# Side-chain replacements in a minibinder against a bacterial cyclase

The target was a bacterial cyclase: MATLIVFHDVEDGEHWAKAWKQGPGSRHELFAQIGVTARTFKNPEHPNSVGLILEVPDMERFQSFMATDEVRQAMVEDRLKVETMRMLGEFTP

The starting minibinder had this sequence: SEEEKEKIKELKEEFKEVREELKELLKELKEEINDEQKDAKEAYKIIKENLKELEKEFDENDNLTVQELNILIIQLYFGIMAAEWALKVVRKNQ

Predicted starting complex, target first:
């Protein structure tokens, strides 16, 4: 089990947020396929800057999933500025 | 463990392979961008800078864990996705 922080810019924060609403076809459902749960965040002063806290049961499975066409298509549909994406892992100083 | 050491070796090899894929995409992108495509030039710069940071982390830390390697490789895939999207945009406007 790993906790990851992911953040990035999008073209349209409201469009991104709609994709994360709970329900059929949501991005919650997309990541649930590999046991990943997500909490969504936004920067209220920059509504196109968004983020996630992910709980990842299996990092190898997650890495493989992130490389699929399904995830690529989702990022295109959600209009992510993928070049701005950053990921942080949990560590103990 | 011996299993963890073998996994680390495999992930280091994967990092190197995915890195080369990204470098090839960046070369292709650089060759096709023209001076009027400001957004593509900025994306290229950001992806290239991110790649440099990932290479530094990979090269300078002899004690990378499996999780740290997974995170580095995932970030290389972000770079590939960004470069492929930039190429599509550049080619669409030709």
């Amino acid at each position: 089990m790993a906790t990851l922080i992911v953040f990035h810019d999008v073209e349209d924060g409201e469009h991104w947020a709609k994709a994360w609403k709970q329900g059929p076809g949501s991005r919650h459902e997309l990541f649930a396929q590999i046991g990943v749960t997500a909490r969504t965040f936004k920067n209220p002063e920059h509504p196109n800057s968004v983020g996630l806290i992910l709980e990842v049961p299996d990092m190898e499975r997650f890495q493989s999933f992130m490389a699929t066409d399904e995830v690529r298509q989702a990022m295109v549909e959600d209009r992510l500025k993928v070049e701005t994406m950053r990921m942080l892992g949990e560590f103990t100083p | 463990s011996e299993e963890e050491k073998e996994k680390i070796k495999e992930l280091k090899e994967e990092f190197k392979e995915v890195r080369e894929e990204l470098k090839e995409l960046l070369k292709e992108l650089k060759e096709e961008i023209n001076d009027e495509q400001k957004d593509a030039k900025e994306a290229y710069k950001i992806i290239k800078e991110n790649l440099k940071e990932l290479e530094k982390e990979f090269d300078e830390n002899d004690n990378l864990t499996v999780q740290e390697l997974n995170i580095l490789i995932i970030q290389l895939y972000f770079g590939i996705m960004a470069a492929e999207w930039a190429l599509k945009v550049v080619r669409k406007n030709q």

Every structure and binding outcome described here was predicted by computation, and none was measured.

## Round 1: E14L and A82V

Replacing E14 with leucine in binder helix 1 and A82 with valine in helix 3 greatly reduced predicted binding. E14 had hydrogen-bonded to target Q63, while A82 had rested against target V82 and E83. The variant could not be placed reliably, so a lost bond and crowding by valine were only possible explanations. The starting design remained the baseline.

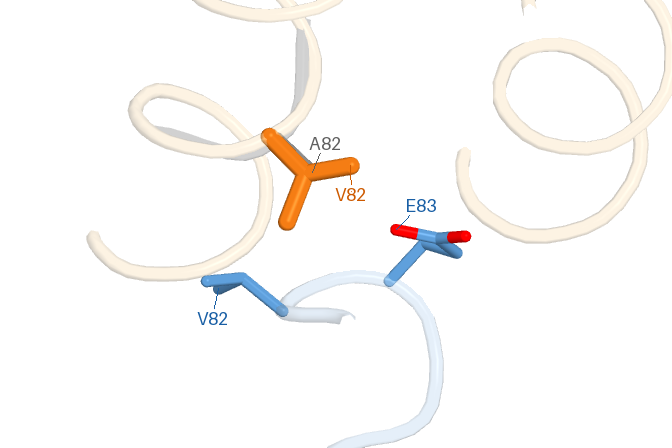
A82V overlaid on the earlier pose, with the old side chain gray, the new one orange, and target V82 and E83 blue. The close-ups each come from a single predicted structure, whose polar contacts are dashed; the text goes by what most predictions agree on, which may be fewer bonds.

## Round 2: I74M

I74M, in helix 3, improved predicted binding and entered the baseline. Isoleucine had contacted target F62, Q63, M66 and M87, and methionine kept all but F62. Binder A43 gained contact with target E83, although E14, I73 and Y77 lost contacts. The flexible, unbranched chain may have fitted this largely hydrophobic patch more comfortably.

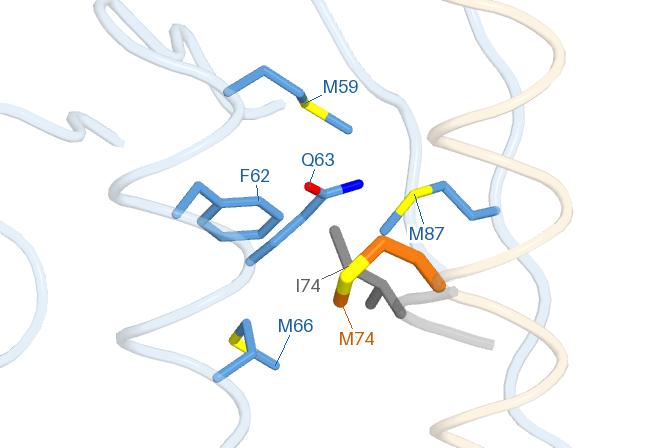
I74M among target M59, F62, Q63, M66 and M87.

## Round 3: Q67M

With Q67M in helix 3, predicted binding was essentially unchanged, and the baseline kept glutamine. Glutamine had only grazed target A2, G89 and E90, and methionine merely brushed target A2 and L4, apparently burying too little surface to matter.

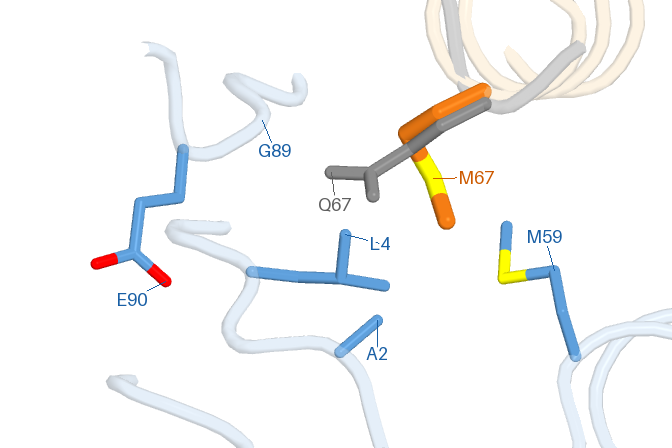
Q67M with target A2, L4, M59, G89 and E90.

## Round 4: E57F and I71L

Together, E57F in helix 2 and I71L in helix 3 sharply reduced predicted binding and were discarded. Position 57 had no consistent target contact either way. I71 had lain against target L4 and M87, but leucine reached only M87, and binder N70 and Q75 also lost contacts. This suggested that shape mattered at 71, though neither replacement was tested alone.

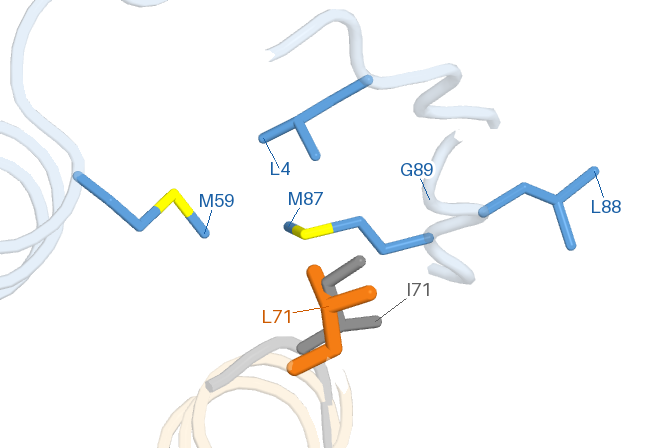
I71L with target L4, M59, M87, L88 and G89.

## Round 5: N70E

The helix 3 replacement N70E improved predicted binding and joined I74M in the baseline. Asparagine had touched target M59 and Q63 and hydrogen-bonded to the latter, whereas glutamate retained only M59. The contacts did not explain the gain.

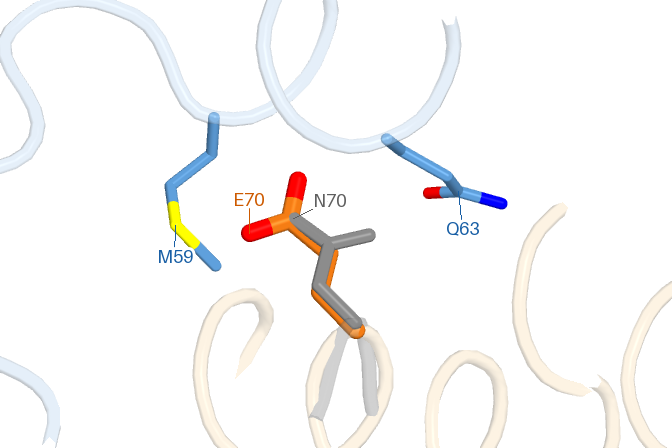
N70E beside target M59 and Q63.

## Round 6: I47S and E70D

Pairing I47S in helix 2 with E70D in helix 3 reduced predicted binding, so neither was kept. Serine gave up most of isoleucine's contact with target E83. Aspartate stayed against target M59 and restored the asparagine-like hydrogen bonding to target Q63. Either the lost packing or the shorter chain at 70 could have been responsible.

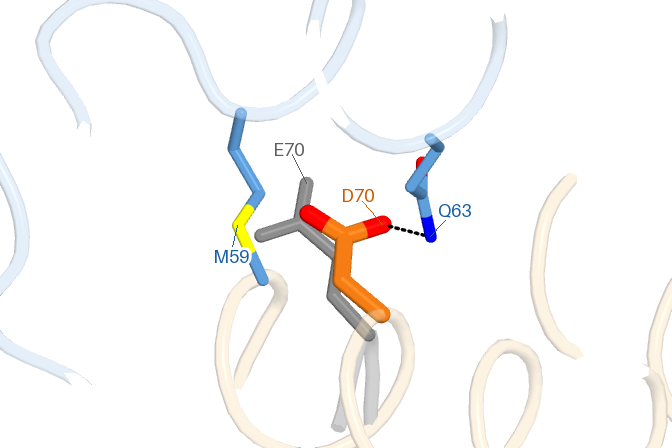
E70D beside target M59 and Q63.

## Round 7: A43Y

A43Y, in helix 2, reduced predicted binding substantially, and alanine stayed. Both residues contacted target E83, but with tyrosine, binder I47 lost its contact there and binder Q75 lost a hydrogen bond to the target M87 backbone. The ring probably needed more room than the site offered.

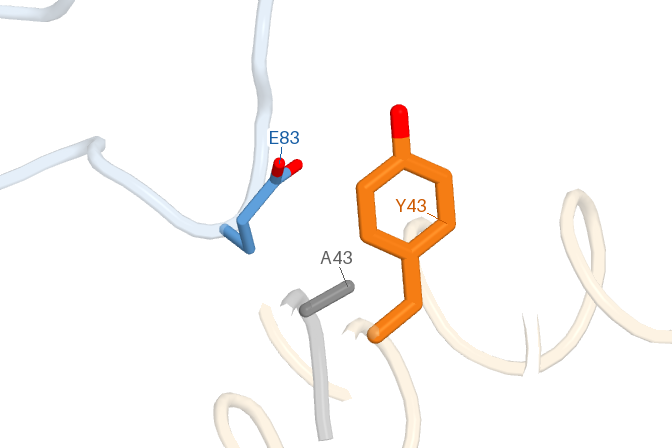
A43Y next to target E83.

## Round 8: N50Y

Tyrosine in place of N50, in helix 2, greatly reduced predicted binding and was not retained. Asparagine had hydrogen-bonded to target R86 and the E83 backbone. Tyrosine leaned on both residues and bonded to the target M85 backbone instead. Binder E53 and F78 gained contacts, while A43, Q75 and A82 lost some, suggesting that the compact amide suited this polar spot better.

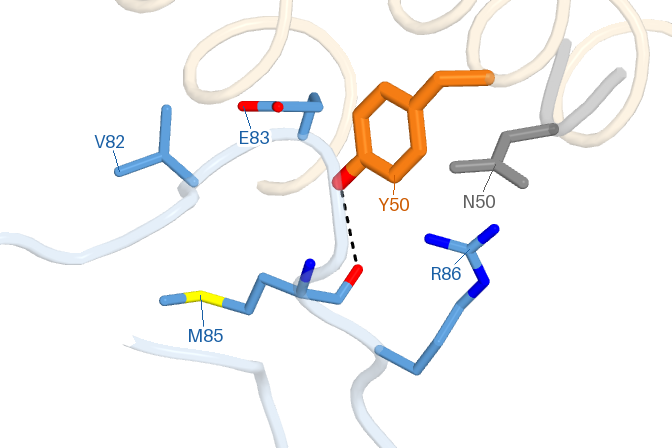
N50Y with target V82, E83, M85 and R86.

## Round 9: N50R and M74Q

When N50R in helix 2 accompanied M74Q in helix 3, predicted binding was severely reduced and the baseline stood. No dependable arrangement of the complex emerged. Arginine may have been repelled by target R86, which N50 had bonded, and glutamine may have been too polar for M74's place against target F62 and M87.

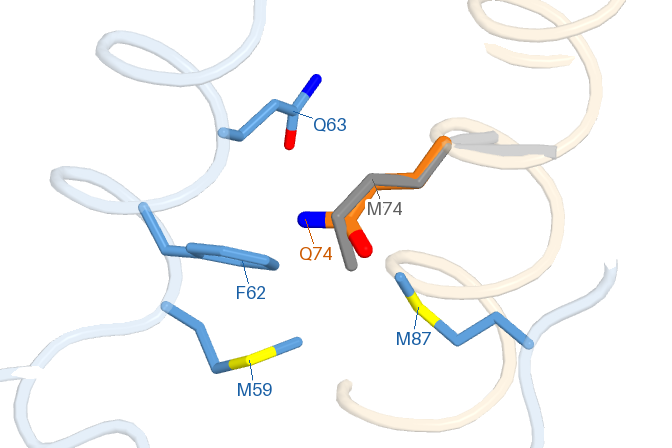
M74Q superimposed on the earlier pose, with target M59, F62, Q63 and M87.

## Round 10: E70P and F78H

E70P and F78H, both in helix 3, reduced predicted binding and were dropped. Proline kept contact with target M59 and added Q63, while histidine exchanged phenylalanine's target partners M85 and M87 for V82 and M85. Binder Q75 lost its bond to the target M87 backbone. Helix strain from proline and the more polar ring were both plausible causes.

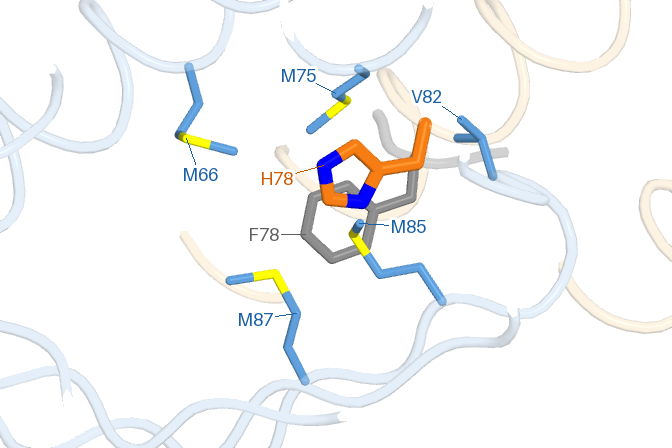
F78H among target M66, M75, V82, M85 and M87.

## Round 11: Q67R and F78Y

The helix 3 pair Q67R and F78Y strongly reduced predicted binding, leaving the baseline in place. In that baseline Q67 hydrogen-bonded to the target E90 backbone, whereas arginine lay against target A2. Tyrosine kept the ring's contacts with target M85 and M87 and added M66. Burying a hydroxyl among methionines may have been costly, but its effect could not be separated from arginine's.

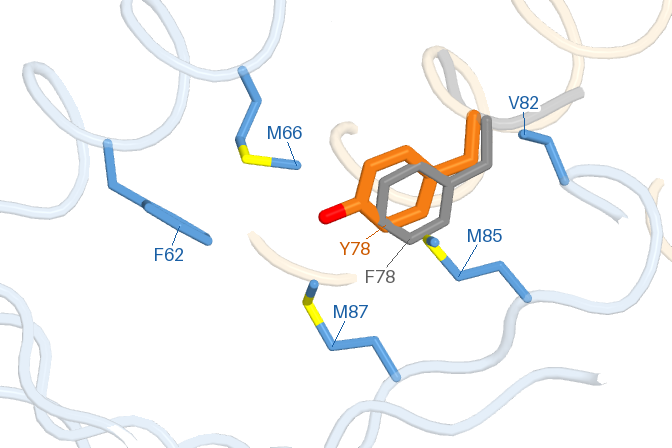
F78Y among target F62, M66, V82, M85 and M87.

## Round 12: M74D and M81F

Combining M74D and M81F in helix 3 greatly reduced predicted binding, and the pair was set aside. M74 had contacted target F62, Q63 and M87, and M81 had met target M75 and V82, but the variant's placement was too uncertain to interpret. On chemical grounds, a charge in the hydrophobic site at 74 seemed the likelier problem.

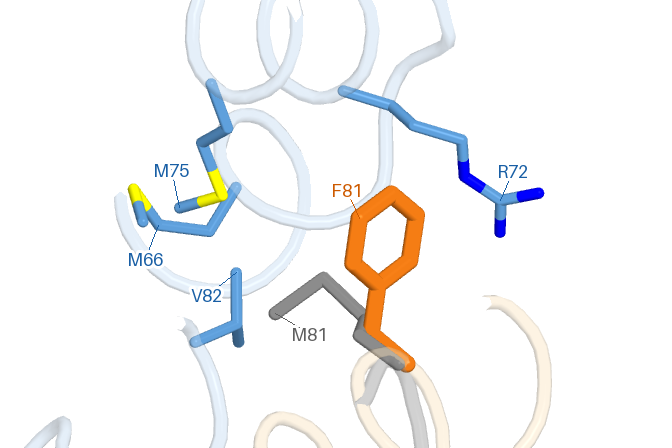
M81F overlaid on the earlier pose, with target M66, R72, M75 and V82.

## Round 13: Q67K and Q75S

With Q67K and Q75S in helix 3, predicted binding was much reduced, so both glutamines stayed. Q67 and Q75 had hydrogen-bonded to the target backbone at E90 and M87, respectively. Lysine only skimmed target M1 and A2, and serine scarcely reached M87. A new salt bridge between binder E53 and target R86 apparently did not compensate.

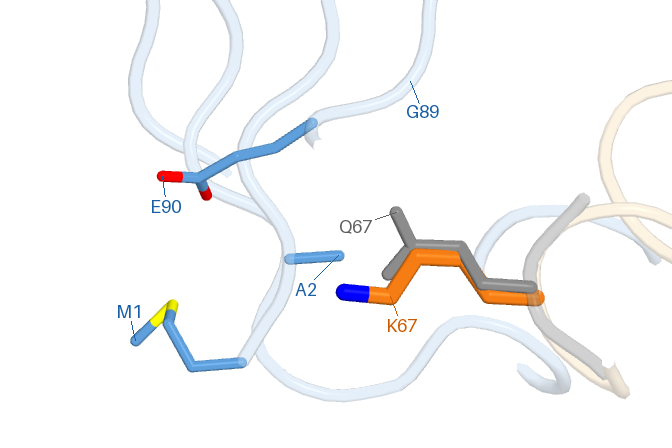
Q67K near target M1, A2, G89 and E90.

## Round 14: Q67I and F78A

Q67I with F78A, again in helix 3, sharply reduced predicted binding and was not carried forward. Isoleucine lost the bond to target E90 and hardly met target A2. Alanine only brushed target V82 and M85, where phenylalanine had covered M85 and M87. Removing the ring probably left a hydrophobic gap, although Q67I may have contributed.

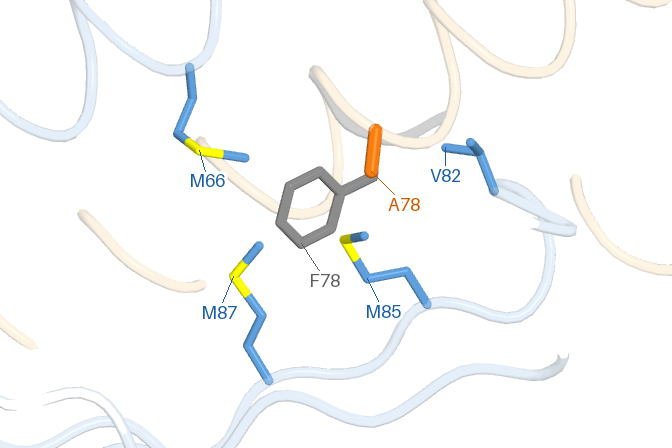
F78A with target M66, V82, M85 and M87.

## Round 15: A43D and Q75R

Introducing A43D in helix 2 and Q75R in helix 3 reduced predicted binding by a wide margin, and the baseline held. Where alanine had touched target E83, aspartate brought two negative charges together. Arginine still contacted target M87 but lacked glutamine's bond to its backbone. Either change could have hurt.

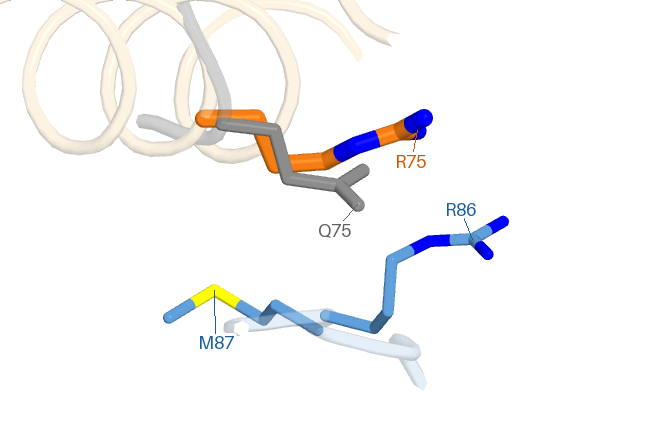
Q75R beside target R86 and M87.

## Round 16: E70R and M81F

E70R and M81F, both in helix 3, improved predicted binding and became part of the baseline. Arginine extended beyond target M59 to E60 and Q63, hydrogen-bonding to Q63. Phenylalanine kept target M75 and V82 and added R72, while binder F78 gained target M66. Broader packing at both positions may have helped, but neither replacement could be credited alone. The result also supported suspicion of M74D in round 12.

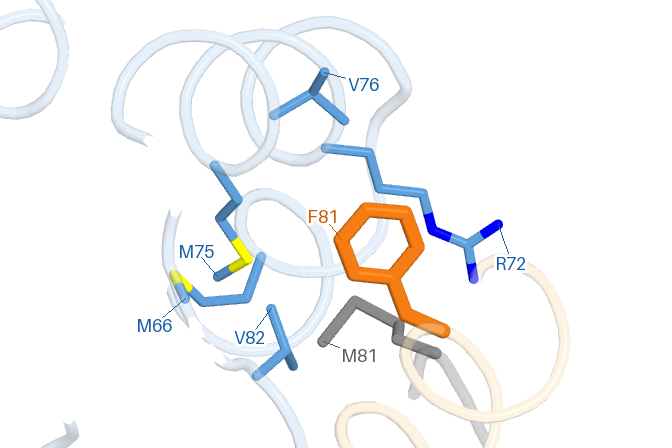
M81F among target M66, R72, M75, V76 and V82.

## Round 17: R70K

R70K, in helix 3, greatly reduced predicted binding, so arginine stayed. Lysine remained against target M59 and Q63 and formed a salt bridge with target E60, but the hydrogen bonds to Q63 from both position 70 and binder E14 disappeared. Positive charge alone was evidently insufficient. Those bonds were unlikely to be the whole explanation, since E70 had outperformed N70 without bonding to Q63.

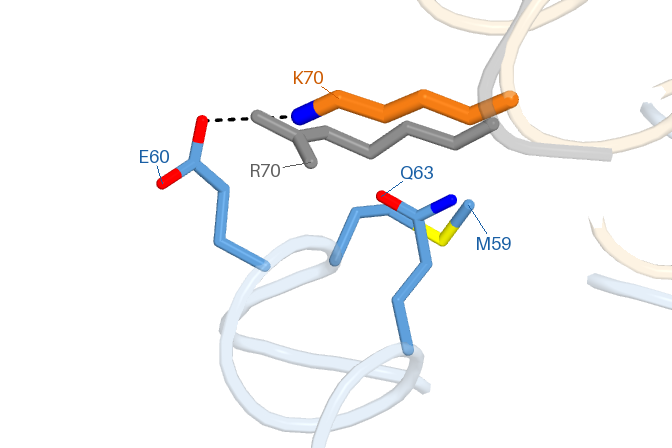
R70K with target M59, E60 and Q63.

## The resulting design and the target's preferences

The best design carried I74M, N70R and M81F, and its predicted binding was greatly improved over the start: SEEEKEKIKELKEEFKEVREELKELLKELKEEINDEQKDAKEAYKIIKENLKELEKEFDENDNLTVQELRILIMQLYFGIFAAEWALKVVRKNQ

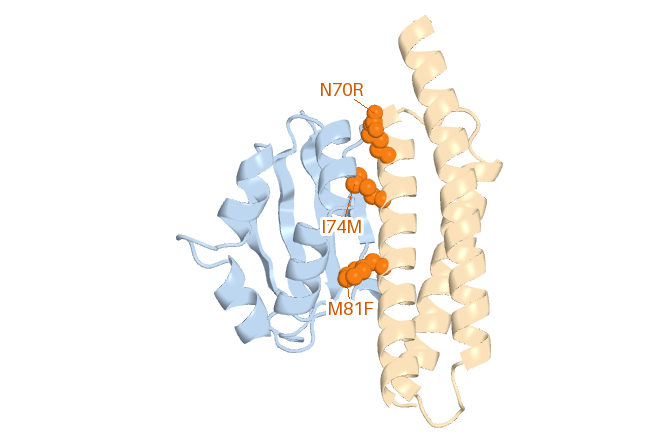
The whole final complex, with the target pale blue, the binder pale orange, and side chains differing from the start as orange spheres.

The predictions favored a hydrophobic face on binder helix 3 against the target's methionine-rich surface. That meant isoleucine at 71 for target L4 and M87, flexible methionine at 74 for target F62, M66 and M87, and phenylalanine at 78 for target M66, M85 and M87. Binder F81, A82 and W85 continued this face across target M75, V76 and V82.

Around that core, the models favored small A43 and nonpolar I46 and I47 beside target E83, a compact amide at 50 for target E83 and R86, and glutamines at 67 and 75. Arginine at 70 spanned target M59, E60 and Q63. Binder K7 and E84 formed salt bridges with target E60 and R72, respectively, and E14 bonded to target Q63.

The predictions argued against bulky rings at 43 and 50 and against lysine in place of R70. Less directly, paired replacements argued against acids at 43 and 74, polar groups in the hydrophobic core, and shortening positions 47, 75 or 78. An added hydrogen bond or salt bridge did not by itself ensure improved predicted binding.